Substitutions in a minibinder against a DUF2489 protein

The target is a DUF2489 domain-containing protein from Vibrionaceae, possibly a single domain of it.

Target sequence: MDSSLYALLDTTIKIGLGAAISGFTTYFVARYKNREDAKKDKQNWLRENKHDAYKKLSRCIMSFSLDGGEVHSAFDYFALLSECALLTENKDLIDELSSFLHKLEQVNRFTDSNALEDKDKAEKIYHEIYSQRLELVNKLQEDLART

Starting binder sequence: GIEELIEAVEEAMEEIDAMIFKITREILDLIDLLKEEDDDEEEAEEIMKQIIALMKALEALDEKMKELRRLRKELREEQRRNRARNGGNN

Predicted starting complex, target first:
Amino acid sequence: MDSSLYALLDTTIKIGLGAAISGFTTYFVARYKNREDAKKDKQNWLRENKHDAYKKLSRCIMSFSLDGGEVHSAFDYFALLSECALLTENKDLIDELSSFLHKLEQVNRFTDSNALEDKDKAEKIYHEIYSQRLELVNKLQEDLART
Amino acid sequence: GIEELIEAVEEAMEEIDAMIFKITREILDLIDLLKEEDDDEEEAEEIMKQIIALMKALEALDEKMKELRRLRKELREEQRRNRARNGGNN
Repeated sequence: MDSSLYALLDTTIKIGLGAAISGFTTYFVARYKNREDAKKDKQNWLRENKHDAYKKLSRCIMSFSLDGGEVHSAFDYFALLSECALLTENKDLIDELSSFLHKLEQVNRFTDSNALEDKDKAEKIYHEIYSQRLELVNKLQEDLART
Repeated sequence: GIEELIEAVEEAMEEIDAMIFKITREILDLIDLLKEEDDDEEEAEEIMKQIIALMKALEALDEKMKELRRLRKELREEQRRNRARNGGNN
């Protein structure tokens, strides 16, 4: 068995599966609380988990760099988005985030290449979404304040 | 030639990107449906199983994309080496 292959697969799987498991666990706990007539506890529980999910996604969005440090995969981004989607009523925000994360993945795809043509594509897309990153994090904070 | 191989890899990457986007939209649609199934635990479990299956497919496509990105790098490095040998002549 190739130990370096196992290490690579294990790291990738843990990040993505961890977010997916967290999202589903949170969702089913919230459904359980609703069924047990703990409405006050449900609202507090949802508020706390929504805050945590939004913080995780915001940190992921703000940690992006063209310099090519640790690169999150498409699976990692969309697993975090799925957790947020389970916890919020704001579909328009989820749709904006989905579109943004897809463009961010395109930047990652082109940044990974050292070809000049691909570098130009990555820089063009990055400049298109640069201000959108902070705008989306602010929208996440505003959505939390409305909860 | 090597340029045709690079083009084939990039075309495959575009196809995988389109599949990733489609699967992501399907997952979000199923999440919306899951939230609408308020009282039906059996239906919610079936929707959750579908979401998990799509997440596994997304993970597999993501792994394929990583392989194609490595292959593209190797092919472009070989292309640069060919050009450095004055191989830029046809």

Every structure and effect reported here comes from computational prediction, not from measurement.

1. Does D40Q compromise predicted binding relative to the starting design? Result: No, it matches it. D40, in the loop between binder helices 1 and 2, only grazes target R31, and glutamine finds no lasting partner. This charge seems to matter little. The starting design remains the incumbent, the best so far and the basis for the next mutant.

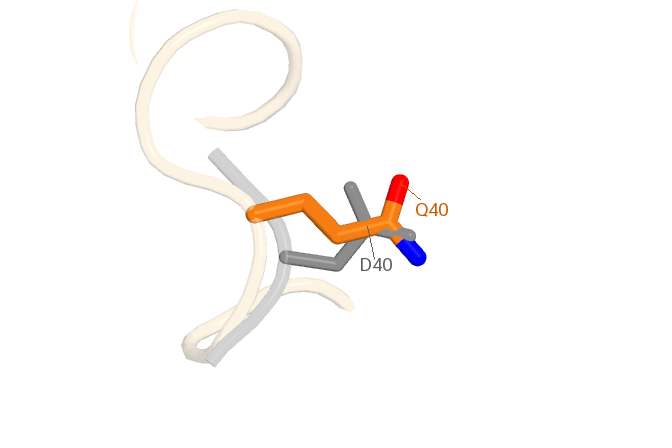
D40Q, with no target residue near enough to draw; close-ups show the old side chain in gray, the new in orange and target residues in blue. Throughout, dashed lines are the polar contacts of just the one model drawn; the description keeps to bonds found in a majority of the models.

2. Is the M65Y mutant a gain or a loss for predicted binding? Result: Seemingly a loss. M65, on binder helix 2, lies against target R109, whereas the tyrosine mutant cannot be placed reliably on the target. A flexible methionine may fit along the arginine in a way that a rigid ring cannot. The incumbent stays.

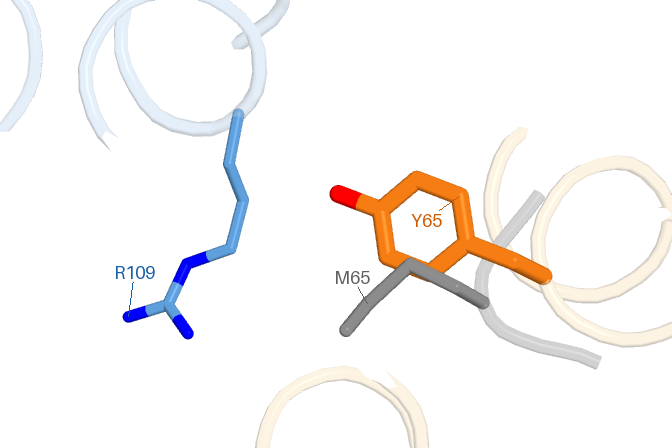
M65Y beside target R109.

3. Does E59K favour predicted binding or disfavour it? Result: It favours it. Glutamate and lysine at this helix 2 position both rest against target F75. Elsewhere, binder M48 gains contact with target L8, binder M55 with target F24, and binder K56 with target I15. A positive charge may suit the aromatic neighbour better and help the helix settle against this hydrophobic surface. The E59K mutant becomes the incumbent.

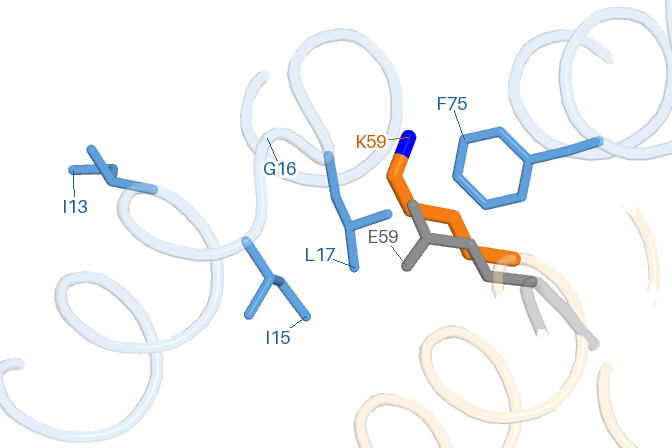
E59K with target I13, I15, G16, L17 and F75.

4. Is the E45Y mutant predicted to be a stronger binder? Result: No, a much weaker one. E45, on helix 2, merely brushes target M1, S4, L5 and L8, yet tyrosine leaves the model without a dependable binding arrangement. Such faint contacts do not explain so large a loss. The substitution is dropped.

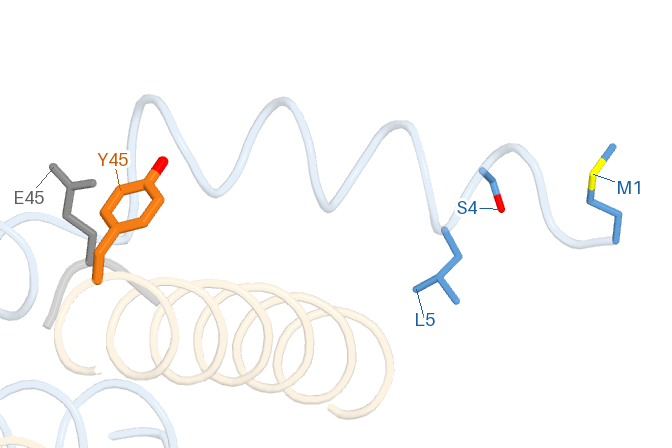
E45Y near target M1, S4 and L5.

5. Does K56R raise predicted binding? Result: It doesn't; binding is flat. Lysine and arginine at this helix 2 position both lean on target I15. Each offers a long aliphatic stem with a positive tip, which probably makes them interchangeable here. The incumbent keeps K56.

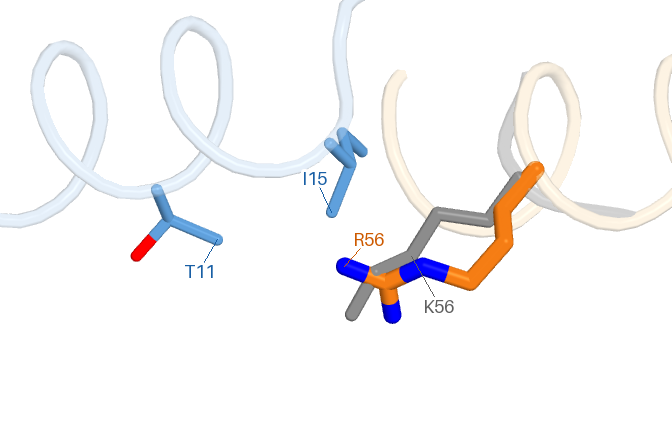
K56R beside target T11 and I15.

6. Is F21Q predicted to be deleterious to binding? Result: No, it is neutral. On binder helix 1, glutamine sits against target H102 as phenylalanine does. Binder R69 gains contact with target R109, while binder E37 loses its backbone hydrogen bond to target R31 and binder R72 no longer nestles against target S113. The phenyl ring alone appears to offer no advantage over a polar amide. F21 stays in the incumbent.

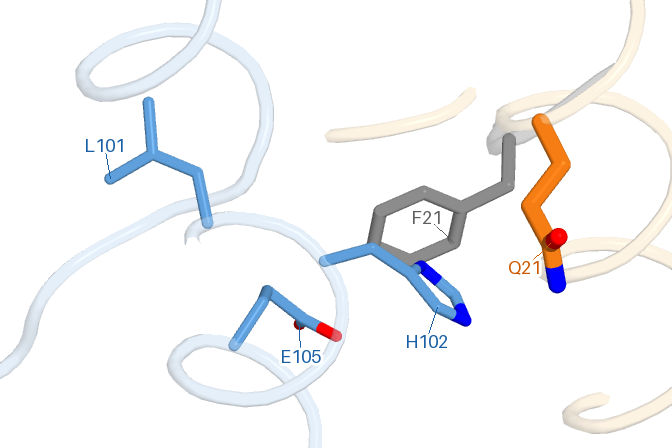
F21Q with target L101, H102 and E105.

7. Does E41A compromise predicted binding relative to the incumbent? Result: No, it holds level. E41, early in helix 2, touches target M1, whereas alanine only skims target R35. Binder R69 picks up target R109, and binder M48 lets go of target L8. The glutamate looks dispensable, but alanine brings no benefit and is not kept.

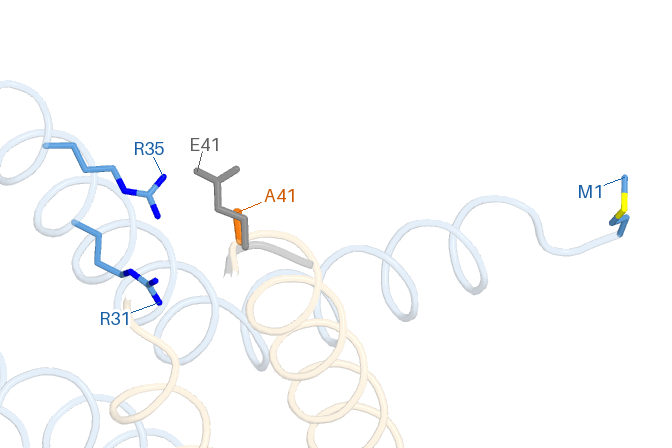
E41A near target M1, R31 and R35.

8. Is the L34K mutant a gain or a loss in the prediction? Result: Seemingly a large loss. L34, late in helix 1, rests on target Y27 and also hydrogen bonds to it through the backbone. With lysine, no credible complex emerges. The likely cost is putting a charge into an aromatic patch, close to the positive target R31. L34 is retained.

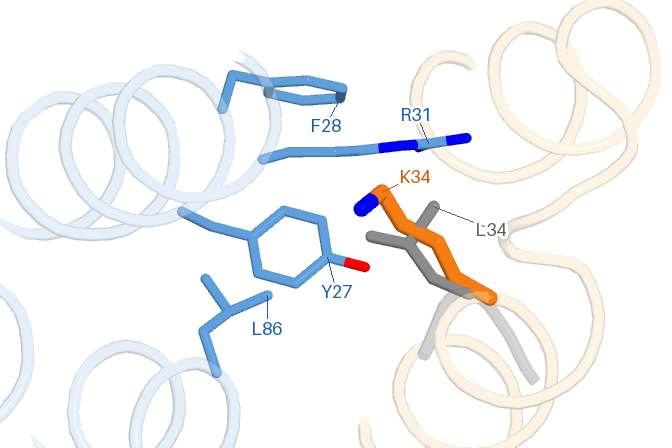
L34K, with the mutant laid onto the earlier design's pose, among target Y27, F28, R31 and L86.

9. Does E14N favour or disfavour modelled binding? Result: Neither, it seems. E14, on helix 1, hardly reaches target R109, while asparagine forms a hydrogen bond with it. An exposed hydrogen bond competes with water, and this one replaces a possible charge attraction, which may be why nothing is gained. The incumbent is unchanged.

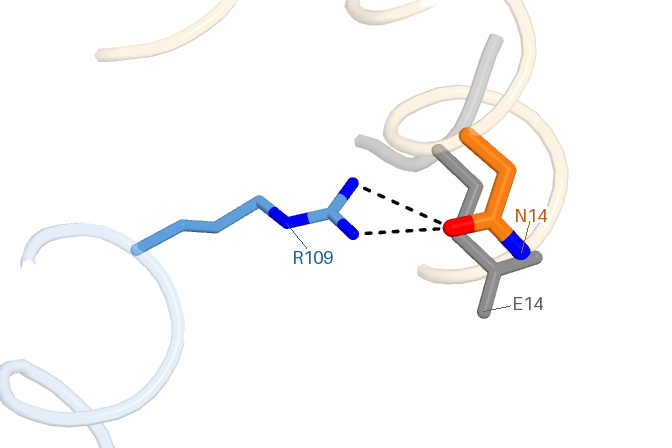
E14N beside target R109.

10. Is the K59V mutant expected to bind more strongly? Result: No, far more weakly. K59 lies along target F75, and with valine the binder's placement becomes uncertain. Both glutamate and lysine support a complex from this helix 2 position, so reach may matter. Valine is short and branches next to the backbone, which also suits a helix poorly. K59 stays.

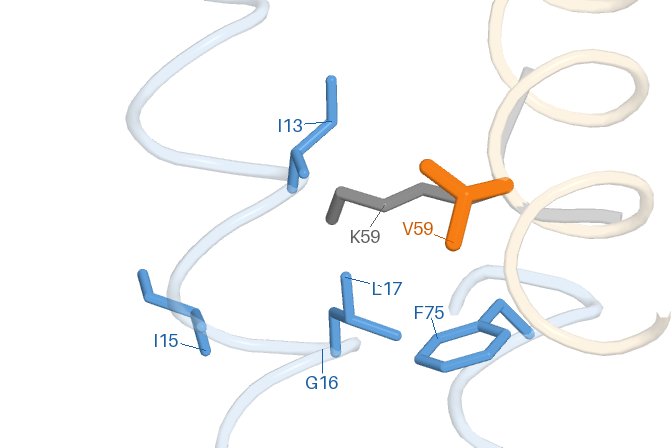
K59V with target I13, I15, G16, L17 and F75.

11. Does K49R raise computed binding? Result: It doesn't; there is little change. K49, on helix 2, contacts target L8, but arginine keeps no consistent hold on the target, and binder M48 also loses L8. These contacts with L8 seem to carry little weight. The substitution is set aside.

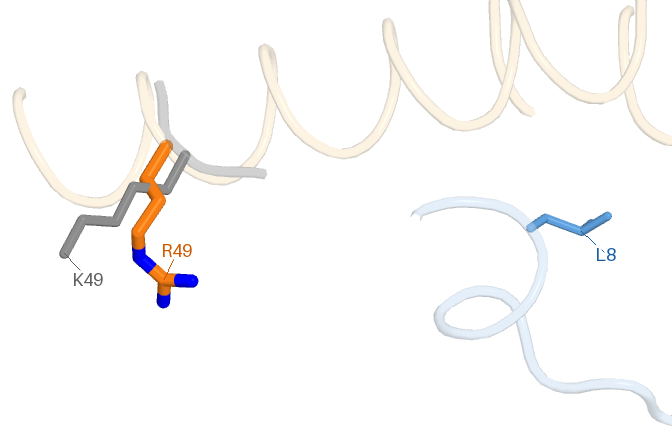
K49R near target L8.

12. Is T24I deleterious to predicted binding? Result: Yes, severely. T24, midway along helix 1, sits against target F78, and the isoleucine mutant yields no trustworthy pose. A hydrophobic side chain might seem apt beside phenylalanine, but the site may lack room for it or may need the threonine hydroxyl. The incumbent keeps T24.

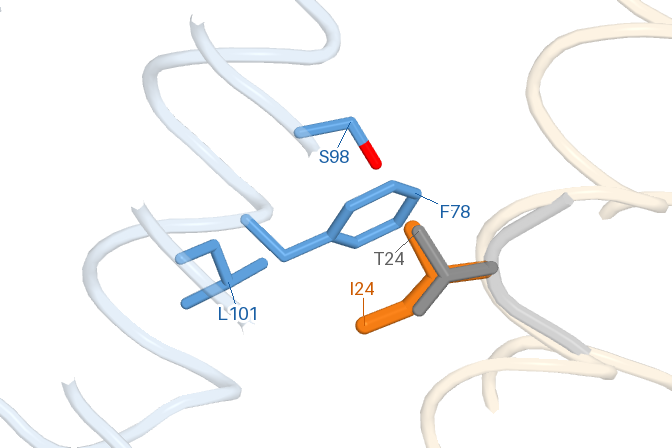
T24I with target F78, S98 and L101.

13. Does M55Q compromise predicted binding relative to the incumbent? Result: Yes, it does. M55, on helix 2, touches target A20 and F24, while glutamine keeps only F24. Farther along, binder R69 and R72 lose their close packing with target D112 and S113, respectively. Glutamine is similar in length to methionine, so its polarity is the probable mismatch with this nonpolar patch. M55 is retained.

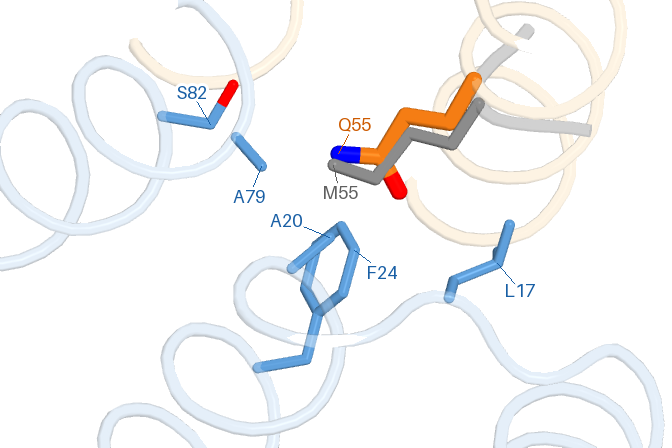
M55Q among target L17, A20, F24, A79 and S82.

14. Is the M48E mutant a gain or a loss for modelled binding? Result: Seemingly a loss. M48, on helix 2, tucks against target L8, F24 and F28, whereas glutamate makes no stable contact and the binder shifts. Binder K35 gains target L86 and binder M55 gains target A79, but binder E37 loses its backbone hydrogen bond to target R31 and binder K56 leaves target I15. The hydrophobic cluster presumably cannot accommodate a carboxylate. The incumbent stands.

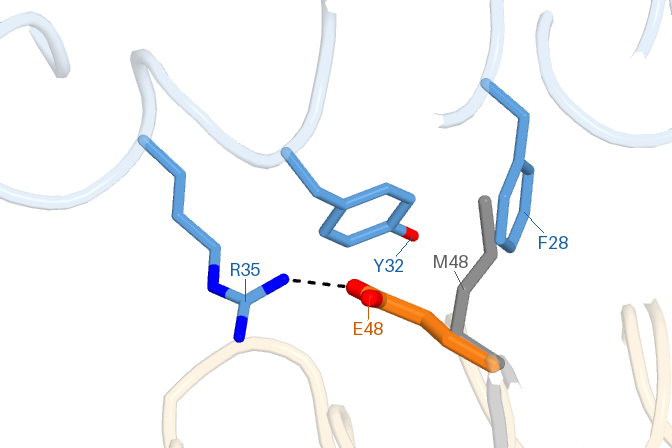
M48E, with the old binder laid onto the new pose, near target F28, Y32 and R35.

15. Does F21Y favour predicted binding or disfavour it? Result: It favours it greatly. Tyrosine keeps this helix 1 position against target H102. Binder D17 now packs against H102 and hydrogen bonds to target Q106, and binder E10 forms a salt bridge with target K121. Contacts lapse between binder T24 and target F78, binder K56 and target I15, and binder R69 and target D112, though the last pair loses only its packing.

Since glutamine merely matches phenylalanine, a ring and a polar tip together may be what seats the helix better. The hydroxyl shows no hydrogen bond of its own to the target, so this is tentative. The new incumbent carries E59K and F21Y.

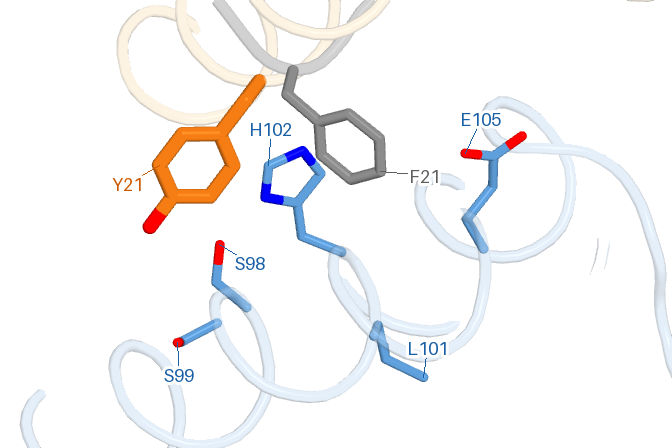
F21Y with target S98, S99, L101, H102 and E105.

16. Is the I27V mutant a stronger binder in the prediction? Result: No, it is much weaker. Valine still touches target F78 from helix 1, as isoleucine does. However, binder E10 loses its salt bridge to target K121, binder E37 its backbone hydrogen bond to target R31, and binder D62 its packing against target A74. Trimming the side chain may loosen the central fit enough to disturb both ends of the interface. I27 stays.

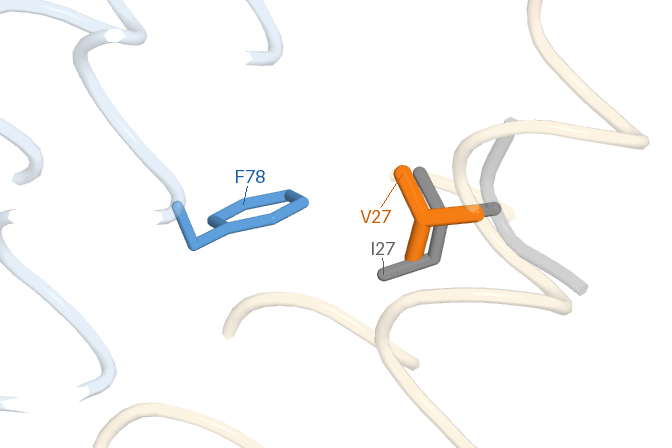
I27V beside target F78.

17. Does K35R raise predicted binding? Result: It doesn't; it lowers it sharply. K35, near the end of helix 1, lies against target Y27 and L86 while hydrogen bonding to the backbone of target A85 and T88. Arginine keeps those bonds but trades the packing for contact with target E89.

Binder K56 and R69 regain target I15 and D112, but binder I31 and L34 lose target F24 and F28, and the salt bridge from binder E10 to target K121 breaks. The site seems to need lysine's slender shape, beyond its charge. The substitution is discarded.

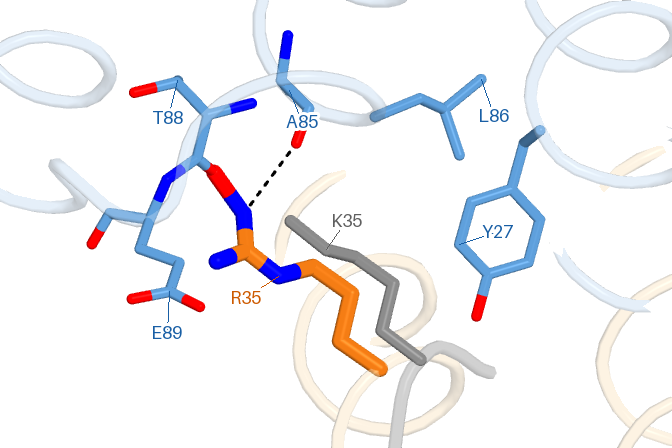
K35R among target Y27, A85, L86, T88 and E89.

18. Is E45V predicted to be deleterious to binding? Result: Yes, strongly so. Valine makes a firm contact with target L8, where the glutamate on helix 2 only grazes target S4, L5 and L8. Binder T24 gains target F78 and binder M55 gains target A20, but binder I27 and I31 lose target F78 and F24, and binder E10 loses target K121. As both tyrosine and valine do badly, glutamate's charge or helix preference may matter, though its direct contacts do not show why. E45 is retained.

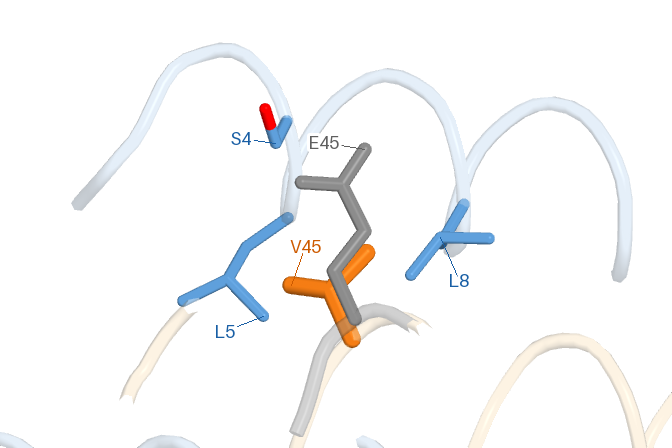
E45V near target S4, L5 and L8.

19. Does E41P compromise predicted binding relative to the incumbent? Result: No, it matches it. Proline removes a like-charge pairing with target D2 and only brushes target D2 and Y32. Binder L34 gains a backbone hydrogen bond to target R31, while binder R69 loses one to the backbone of target R109 and binder R76 loses its packing against target E117. Proline is often tolerated at the start of a helix, and alanine's neutrality also suggests a permissive position. The incumbent stays.

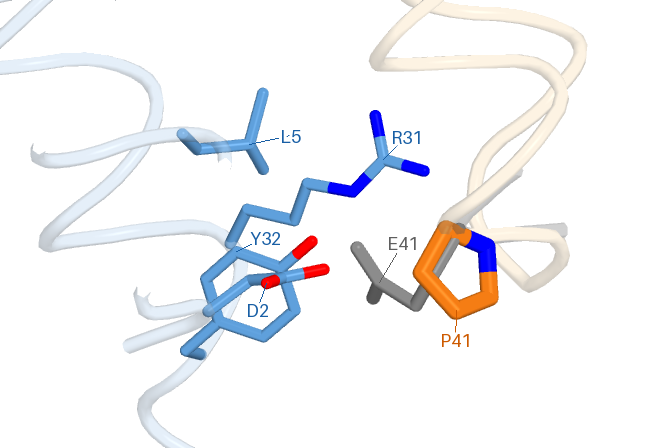
E41P near target D2, L5, R31 and Y32.

The best design overall carries E59K and F21Y. It is predicted to bind far better than the starting design, with a confidently modelled interface.

Final binder sequence: GIEELIEAVEEAMEEIDAMIYKITREILDLIDLLKEEDDDEEEAEEIMKQIIALMKALKALDEKMKELRRLRKELREEQRRNRARNGGNN

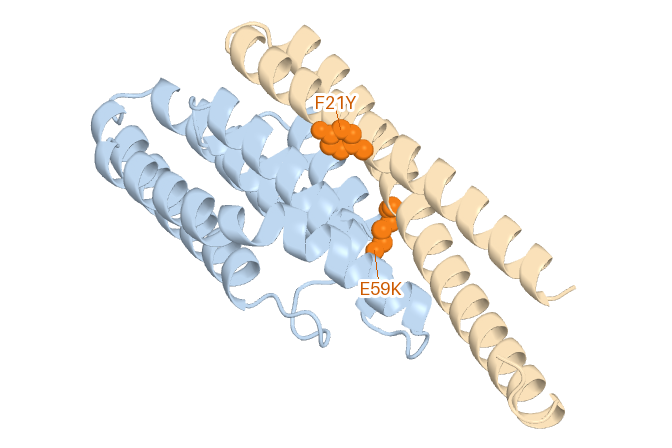
The final complex, with the target in pale blue, the binder in pale orange and the side chains that differ from the start as orange spheres.

For this target, the predictions favour two helices presenting closely fitted nonpolar side chains to a surface built around target F24, Y27, F28, F75 and F78. On binder helix 1, they favour isoleucine at 27, leucine at 34 and the small threonine at 24. Tyrosine is preferred at 21, against target H102, and lysine at 35, where it combines packing with hydrogen bonds to the target backbone. On helix 2, they favour methionine at 48, 55 and 65, lysine at 59 against target F75, and glutamate at 45.

Polar contacts complete the modelled interface, although these binder positions are untested. Binder D17 bonds to target H102 and Q106, binder R25 to target D95, and binder D62 to target S73 and the adjoining backbone. Binder R69, R72 and R76 meet the acidic stretch containing target D112, E117 and D118.

The predictions argue against charged or polar replacements at binder positions 34, 48 and 55, extra bulk at 24 or 65, shorter side chains at 27 or 59, arginine at 35, and tyrosine or valine at 45. Binder positions 14, 40, 41, 49 and 56 tolerate the substitutions tried, with no predicted gain.